The target is the RNA 2',3'-cyclic phosphodiesterase of Candidatus Pacearchaeota.

Target sequence: MNTTRTFICIDFPSEIIKEITRVQGLIKRKKFTGKLTKPENLHLTLKFLGNINEEVLKKVQTQLSKIKFPQLECRLVQTGTFNYKLRPRIAWIKILGLNKLQKQIDTTIDSFPQEKRFMSHLTIARIKYTKTPKELINHISQIKTKPLKFQINEFKIKSSELKSPTPIYKTLETYQSTPPTKPKQK

Starting binder: MVAVDVYPIDEGYYYIKFYDEDSDDVTPYYSYILDRDEDQSFYVDFNGERFYVEVKDGDVTVERVDR

The predicted pose of the binder on its target:
């Protein structure tokens, strides 16, 4: 039985990728063992589907194609970490503007468990080891993002394939916002 | 009183955070990152309260245990 590791996400415009890269550079000012998320792998997961077969994937894609949503204004806010016990494991940036879309996706794909809580976050680094865990947690949490706003007019369903040295993500389908997006003022 | 937040994080993981919701701004907490594809169960003791954590069939549950 062929299965595909599948998730639903958004990608970021280049100016947001640039700011994320700047924040990653600030994170590295404290020493740790780990990996920064590569620019091509930066995304925000709205829902993880796990390993699903082709029949389930087609059903999900049909359900997603029926979702109608407006162009969304999003913004970067604070940074933080997810910890295992008292050790930092994941550094992230919180993003506002996606909760309604996530809820819409979550309820539309009714053959999957709904998320008990959604905290809209972008993973920017994975931390394997640090000898100063409290200092690193505080350092990351004190980094300030520029208050950049950006528009999201699409979301995607992607496959994830574990390959060395980093995973490979492939876009399976893209879903556009239903009202026409307004042109950017640049 | 101890509160428990459960978040999906990364592709295929859950984040579980135990904290005292009645404390000041600088609240100590304890947390776990669990692979949803690895069935497991264990107890967590935090601030005098006990919880049973279970990951089964890709889902996570956390229950307060009375003793």
């Amino acid at each position: 039985m062929n299965t595909t590791r599948t998730f639903i996400c958004i990608d970021f415009p280049s100016e947001i990728i640039k700011e994320i890269t700047r924040v990653q550079g600030l994170i590295k000012r404290k020493k740790f063992t780990g990996k920064l998320t590569k620019p091509e792998n930066l995304h925000l997961t709205l829902k993880f589907l796990g390993n699903i077969n082709e029949e389930v994937l087609k059903k999900v894609q049909t359900q997603l194609s029926k979702i109608k949503f407006p162009q969304l204004e999003c913004r970067l806010v604070q940074t933080g970490t997810f910890n295992y016990k008292l050790r930092p494991r994941i550094a992230w940036i919180k993003i506002l503007g996606l909760n309604k879309l996530q809820k819409q996706i979550d309820t539309t794909i009714d053959s999957f468990p709904q998320e008990k809580r959604f905290m809209s976050h972008l993973t920017i680094a994975r931390i394997k080891y640090t000898k100063t865990p409290k200092e690193l947690i505080n350092h990351i949490s004190q980094i300030k993002t520029k208050p950049l706003k950006f528009q999201i007019n699409e979301f995607k369903i992607k496959s994830s394939e574990l390959k060395s040295p980093t995973p490979i993500y492939k876009t399976l389908e893209t879903y556009q916002s239903t009202p026409p997006t307004k042109p950017k003022q640049k | 009183m101890v509160a428990v937040d459960v978040y999906p994080i990364d592709e295929g993981y859950y984040y579980i955070k135990f904290y005292d919701e009645d404390s000041d701004d600088v609240t100590p907490y304890y947390s776990y990152i669990l692979d949803r594809d690895e069935d497991q169960s264990f107890y967590v003791d935090f601030n005098g309260e006990r919880f049973y954590v279970e990951v089964k069939d890709g889902d996570v549950t956390v229950e307060r245990v009375d003793r």

Every structure and every change in binding described here is a computed prediction, not a measurement.

The binder's I9 rests against the target's F82 and H121, while its E11 forms a salt bridge with R5, hydrogen-bonds to H43 and Y169, and lies against F7 and F48. What do I9K and E11K together do to predicted affinity? They lower it sharply, and the binder has no reliable placement. One lysine puts a charge in an aromatic patch and the other faces an arginine, so either could be responsible.

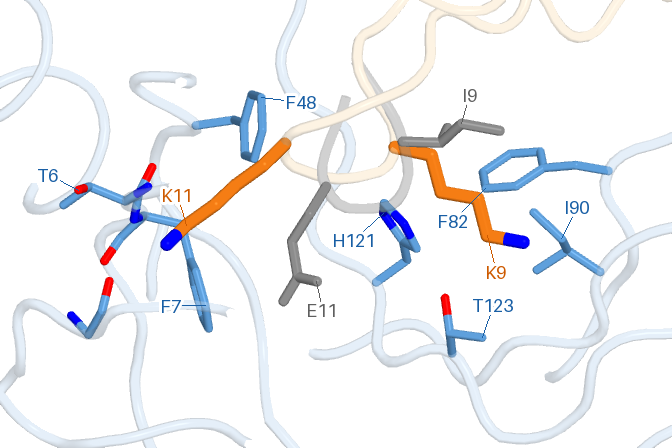
I9K and E11K overlaid on the earlier pose near target F7, F48, F82 and H121, with old side chains gray, new ones orange and target residues blue. Each close-up shows one of several predicted models, with close polar atoms joined by dashes; the text counts only contacts that most of the models share.

If P8Q replaced the first-strand proline that touches target E115, would you expect a stronger or weaker binder than the starting design? Much weaker, the model says, and it finds no convincing complex. Glutamine may be too long for this spot.

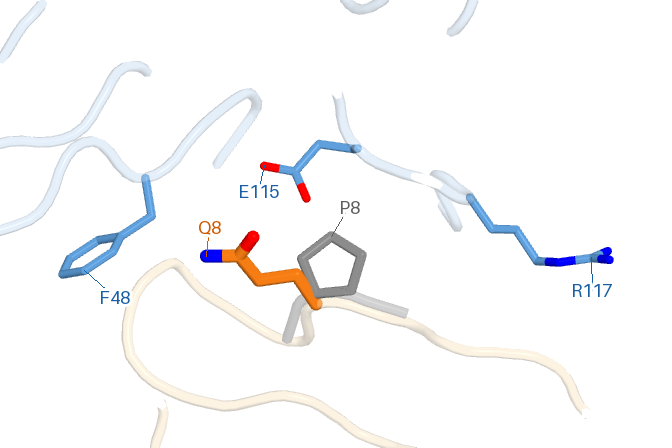
P8Q overlaid on the earlier pose, with target F48, E115 and R117.

Binder Y7 lies against target R117 and M119, just ahead of P8 at E115 and I9 at F82 and H121. Would Y7M, P8G and I9L together count as affinity-maturing? No, predicted affinity erodes badly, and the pose becomes uncertain. Glycine may loosen the strand while the other mutations reshape its packing surface, but their effects cannot be separated.

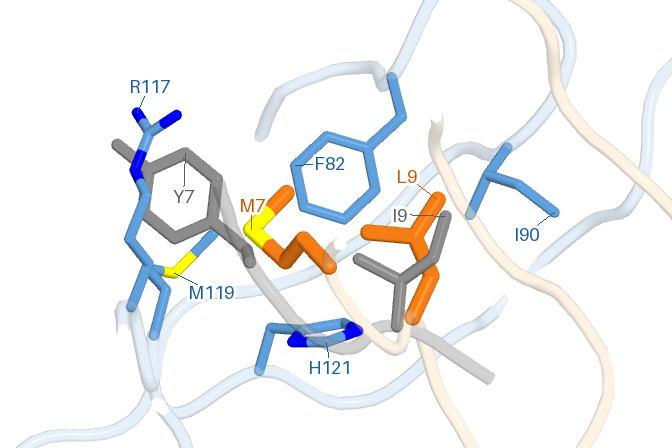
Y7M and I9L beside target F82, R117, M119 and H121.

Y14, on the binder's second strand, only grazes target E115. In which direction does Y14F move predicted binding? Downward, with no trustworthy pose. Only a hydroxyl is removed, and so faint a contact does not explain the loss.

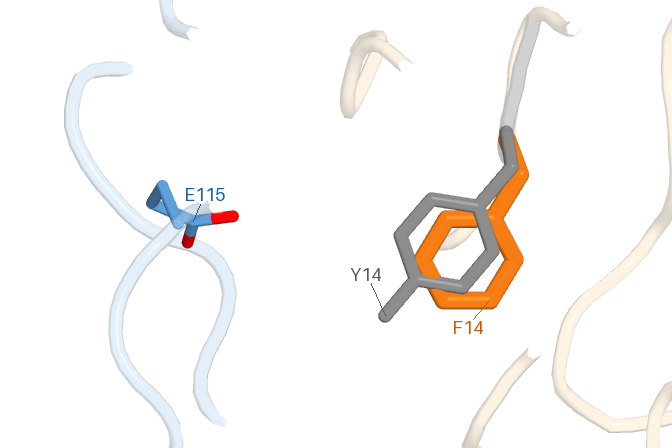
Y14F next to target E115.

Binder Y19, further along that strand, has no lasting contact with the target. Is the Y19K design predicted to be stronger or weaker than the starting one? Far stronger, and it becomes the best design so far. The lysine makes no lasting contact either, though binder D10 trades its hydrogen bond to target T123 for a backbone bond to H121. The benefit is probably indirect, perhaps through the binder's own fold.

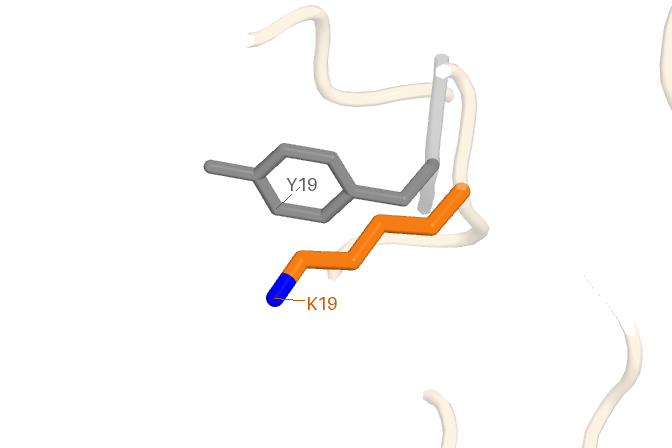
Y19K, with no target residue close enough to draw.

In a binder loop, V26 has no regular partner on the target and Y29 hydrogen-bonds to target N83. What does adding V26S and Y29D do to predicted affinity? It raises it, and both join Y19K in the best design so far. S26 remains out of contact, while D29 brushes target N83, K85 and L86. An acid near K85 may help, as may a more polar loop, but neither mutation is tested alone here.

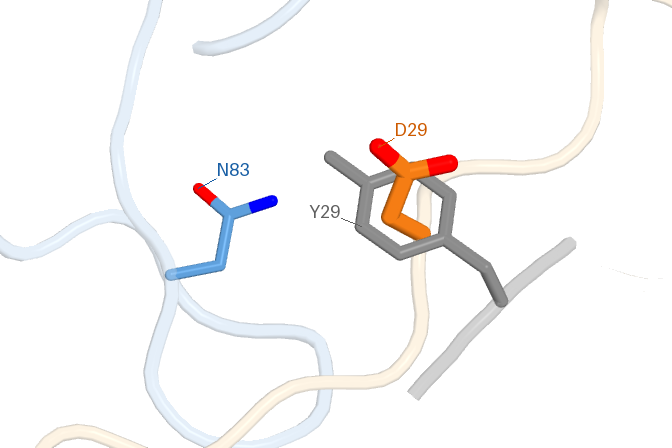
Y29D beside target N83.

Binder Y13 makes no consistent contact with the target. If Y13K were made, would you expect a stronger or weaker binder? Neither: predicted binding is comparable, and the mutation is not kept. K13 also stays clear. Nearby, binder D10 gains hydrogen bonds to target T45 and T123 while the salt bridge with R126 passes from D10 to E11, which suggests that this loop has similarly good alternative arrangements.

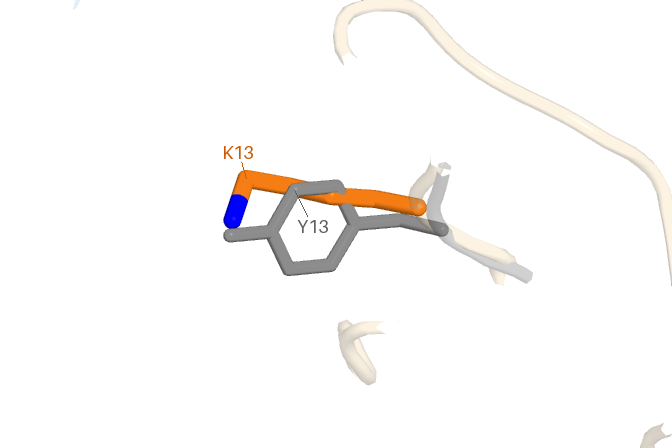
Y13K, with no target residue within drawing range.

Y30, on the binder's third strand, leans on target K85 and L86. Would Y30I be an affinity-maturing change? No, predicted affinity stays flat, and the tyrosine remains. Isoleucine still meets K85 but loses L86, so neither the ring nor the L86 contact seems essential.

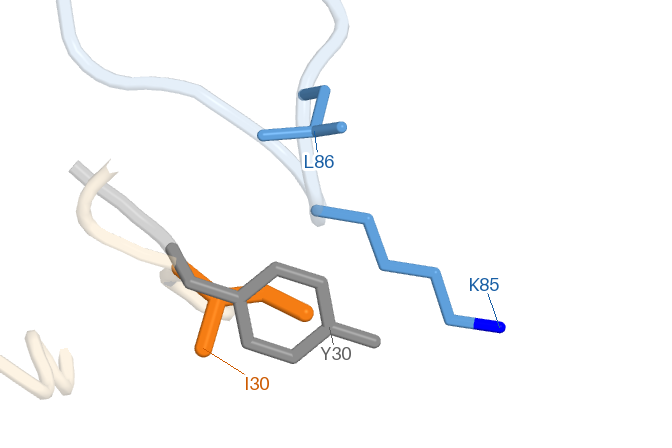
Y30I with target K85 and L86.

On the same strand, binder Y32 sits against target Y84 and K85. Which way does predicted binding go with Y32N? Steeply downward. Asparagine retains only Y84, and the binder also loses Y30's packing on K85, D10's on I90 and E11's hydrogen bond to H43. A broad ring probably covers the target's tyrosine and the hydrocarbon part of its lysine in a way that a small amide cannot.

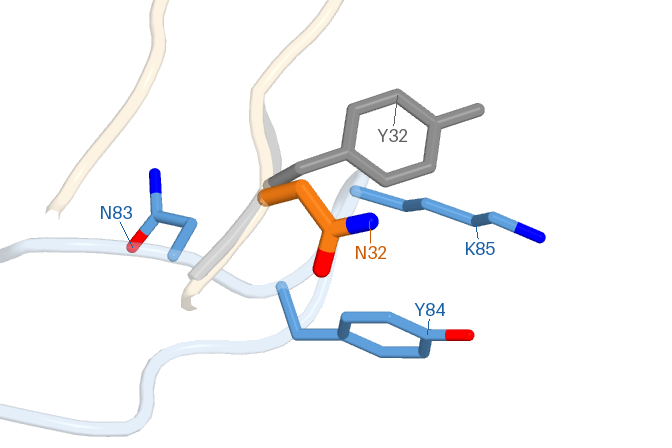
Y32N with target N83, Y84 and K85.

Between the binder's Y30, on target K85 and L86, and its Y32 lies S31, which hydrogen-bonds to the backbone of N83 and pairs backbone to backbone with K85. Is a design with Y30K and S31G predicted to be stronger or weaker than the best design so far? It is about on par, and is set aside. K30 preserves the tyrosine's packing partners, G31 keeps the backbone pairing, and binder D29 gains a backbone hydrogen bond to N83. The serine hydroxyl looks dispensable, although the mutations could be offsetting each other.

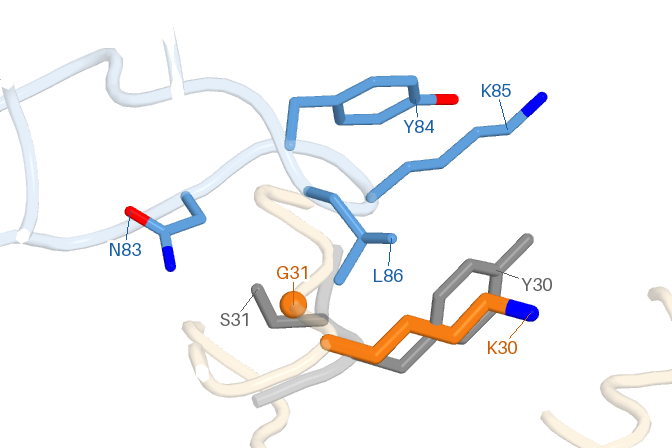
Y30K and S31G along target N83, Y84, K85 and L86.

What do I9Q, D29Y and Y30E do to predicted affinity, given that I9 packs against target F82 and H121, D29 skims N83, K85 and L86, and Y30 rests on K85 and L86? They lower it greatly. The binder shifts, leaving Q9 only just touching F48 and H121, Y29 out of steady contact and E30 on K85 alone. Losing the hydrophobic contact with F82 is a plausible cause, though any of the mutations may contribute.

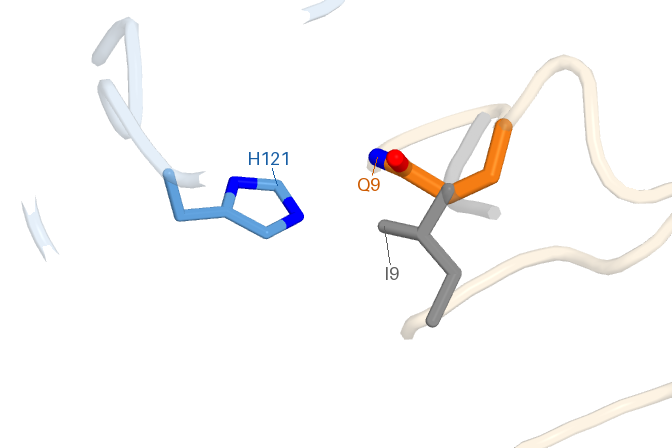
I9Q near target H121, with the old binder overlaid on the new pose.

Binder P8 touches target E115, S31 bonds to the backbone at N83 and K85, and D37 has no steady partner. If P8A, S31G and D37E were made together, would you expect a stronger or weaker binder? Stronger, by prediction, and all three enter the best design so far. A8 lightly touches target E115, R117, M119 and H121, E37 grazes F48, and G31 retains the pairing with K85. Binder P28 now reaches I137, and D29 and D10 gain hydrogen bonds to N83 and T123. Smaller side chains may let the surfaces settle together, but this design cannot apportion the credit.

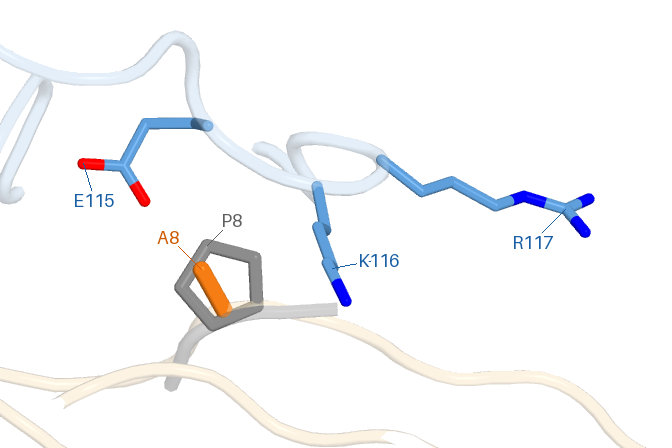
P8A beside target E115, K116 and R117.

Binder Y15 lies on target F82 and N83 and hydrogen-bonds to the backbone of N83. Would Y15M mature affinity? No, it erodes predicted affinity severely. Methionine still reaches F82 but loses N83 altogether, and binder E11 lets go of H43. Hydrophobic bulk alone seems insufficient where tyrosine supplies both a flat ring and a hydroxyl.

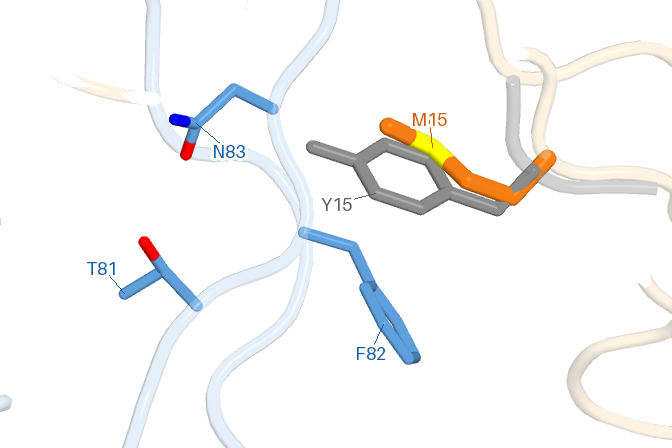
Y15M with target T81, F82 and N83.

Binder Y7 now rests on target M119, Y14 has no stable contact, and D29 bonds to N83 through its backbone. In which direction do Y7F, Y14N and D29Y take predicted binding? Far downward. F7 actually adds F82 and R117 to its contacts, N14 stays clear, and Y29 keeps the backbone bond. However, binder D10 loses its salt bridge with R126, and E11 loses target F7 and H43. Disturbance of this acidic loop may be the cost, with no single mutation clearly to blame.

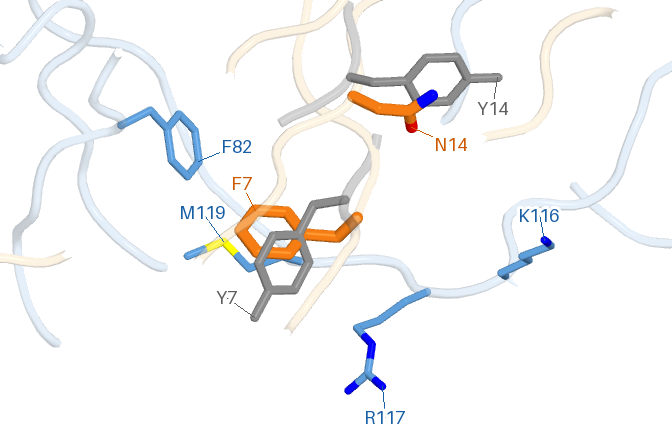
Y7F and Y14N with target F82, K116, R117 and M119.

Binder E11 packs against target F7 and F48 and hydrogen-bonds to R5, H43 and T45, while Y30 meets K85 and L86 and G31 pairs with K85. Is a design with E11D, Y30P and G31S predicted to be stronger or weaker than the best design so far? Weaker. D11 keeps the backbone bond to R5 and takes over the R126 salt bridge from D10, but loses the other partners. P30 scarcely meets K85, and S31 bonds to the backbone of N83 and K85. Aspartate may be too short, though the other mutations could also account for the decline.

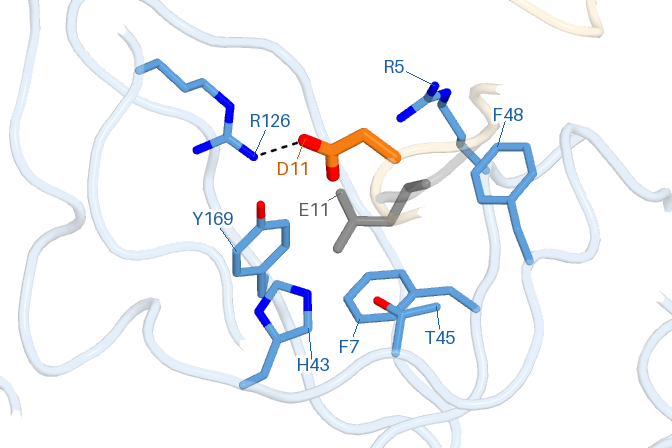
E11D among target R5, F7, H43, T45, F48 and R126.

What does G31S alone do to predicted affinity, at the glycine paired with the backbone of target K85? It lowers it. Serine keeps the pairing and adds a hydrogen bond to the backbone of N83, but binder D29 loses its own bond to N83 and P28 leaves I137. In this setting glycine itself helps, probably by letting the preceding loop lie closer to the target.

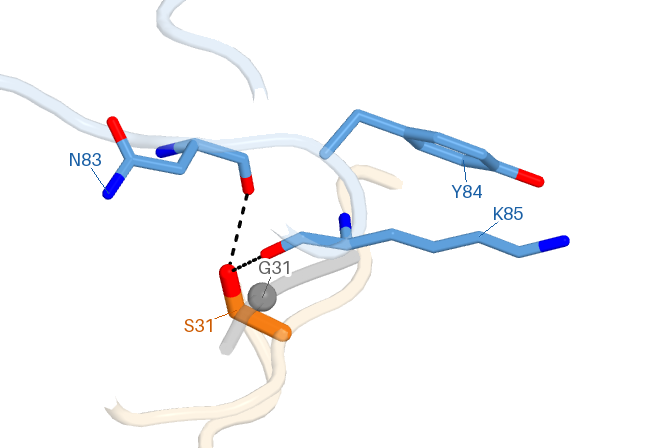
G31S beside target N83, Y84 and K85.

If Y15R replaced the tyrosine that packs on target F82 and N83 and bonds to the N83 backbone, would you expect a stronger or weaker binder? Far weaker in the prediction, with no dependable pose. Arginine can donate hydrogen bonds, but like methionine it lacks the rigid aromatic ring, and its charge probably suits F82 poorly.

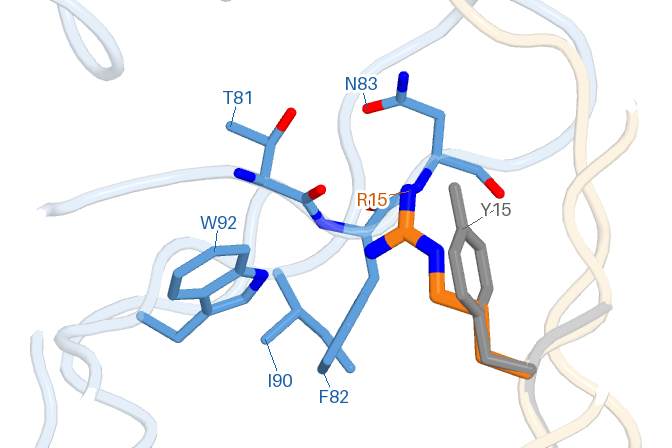
Y15R overlaid on the earlier pose, with target T81, F82, N83, I90 and W92.

The best design overall carries P8A, Y19K, V26S, Y29D, S31G and D37E. It is predicted to bind far better than the starting design, with a confidently modelled interface.

Final binder: MVAVDVYAIDEGYYYIKFKDEDSDDSTPDYGYILDREEDQSFYVDFNGERFYVEVKDGDVTVERVDR

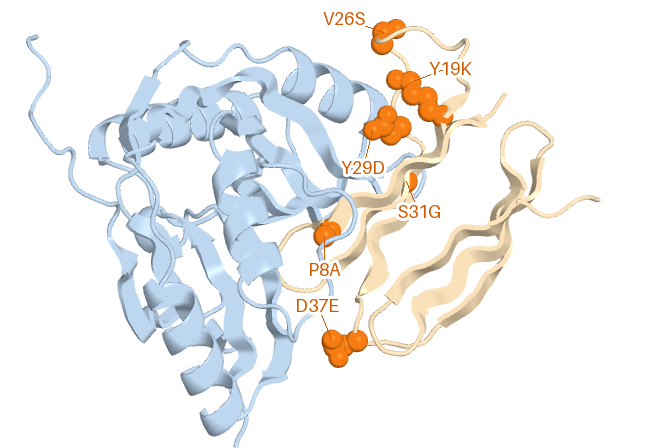
The whole final complex, with the target pale blue, the binder pale orange and side chains that differ from the start as orange spheres.

The predictions favor a binder that lays a strand along the target's F82 to L86 stretch. They favor tyrosine at binder position 15 against F82 and N83, tyrosine at 32 against Y84 and K85, and glycine at 31 for the backbone pairing with K85. I9 and I33 add hydrophobic packing around F82, although I9 is only changed alongside other mutations and I33 is never varied. Position 30 is more forgiving, accepting isoleucine or, with G31, lysine.

The modelled interface also relies on an acidic loop, with binder D10 at target T123 and R126, and E11 reaching past F7 and F48 to H43 and T45. Away from the target, the predictions strongly favor lysine over tyrosine at binder position 19, while alanine at 8, serine at 26, aspartate at 29 and glutamate at 37 have support only in combination. They argue against replacing Y15 or Y32, against glutamine at 8, phenylalanine at 14 and serine at 31, and, less certainly, against making position 9 polar or shortening or reversing the charge of E11.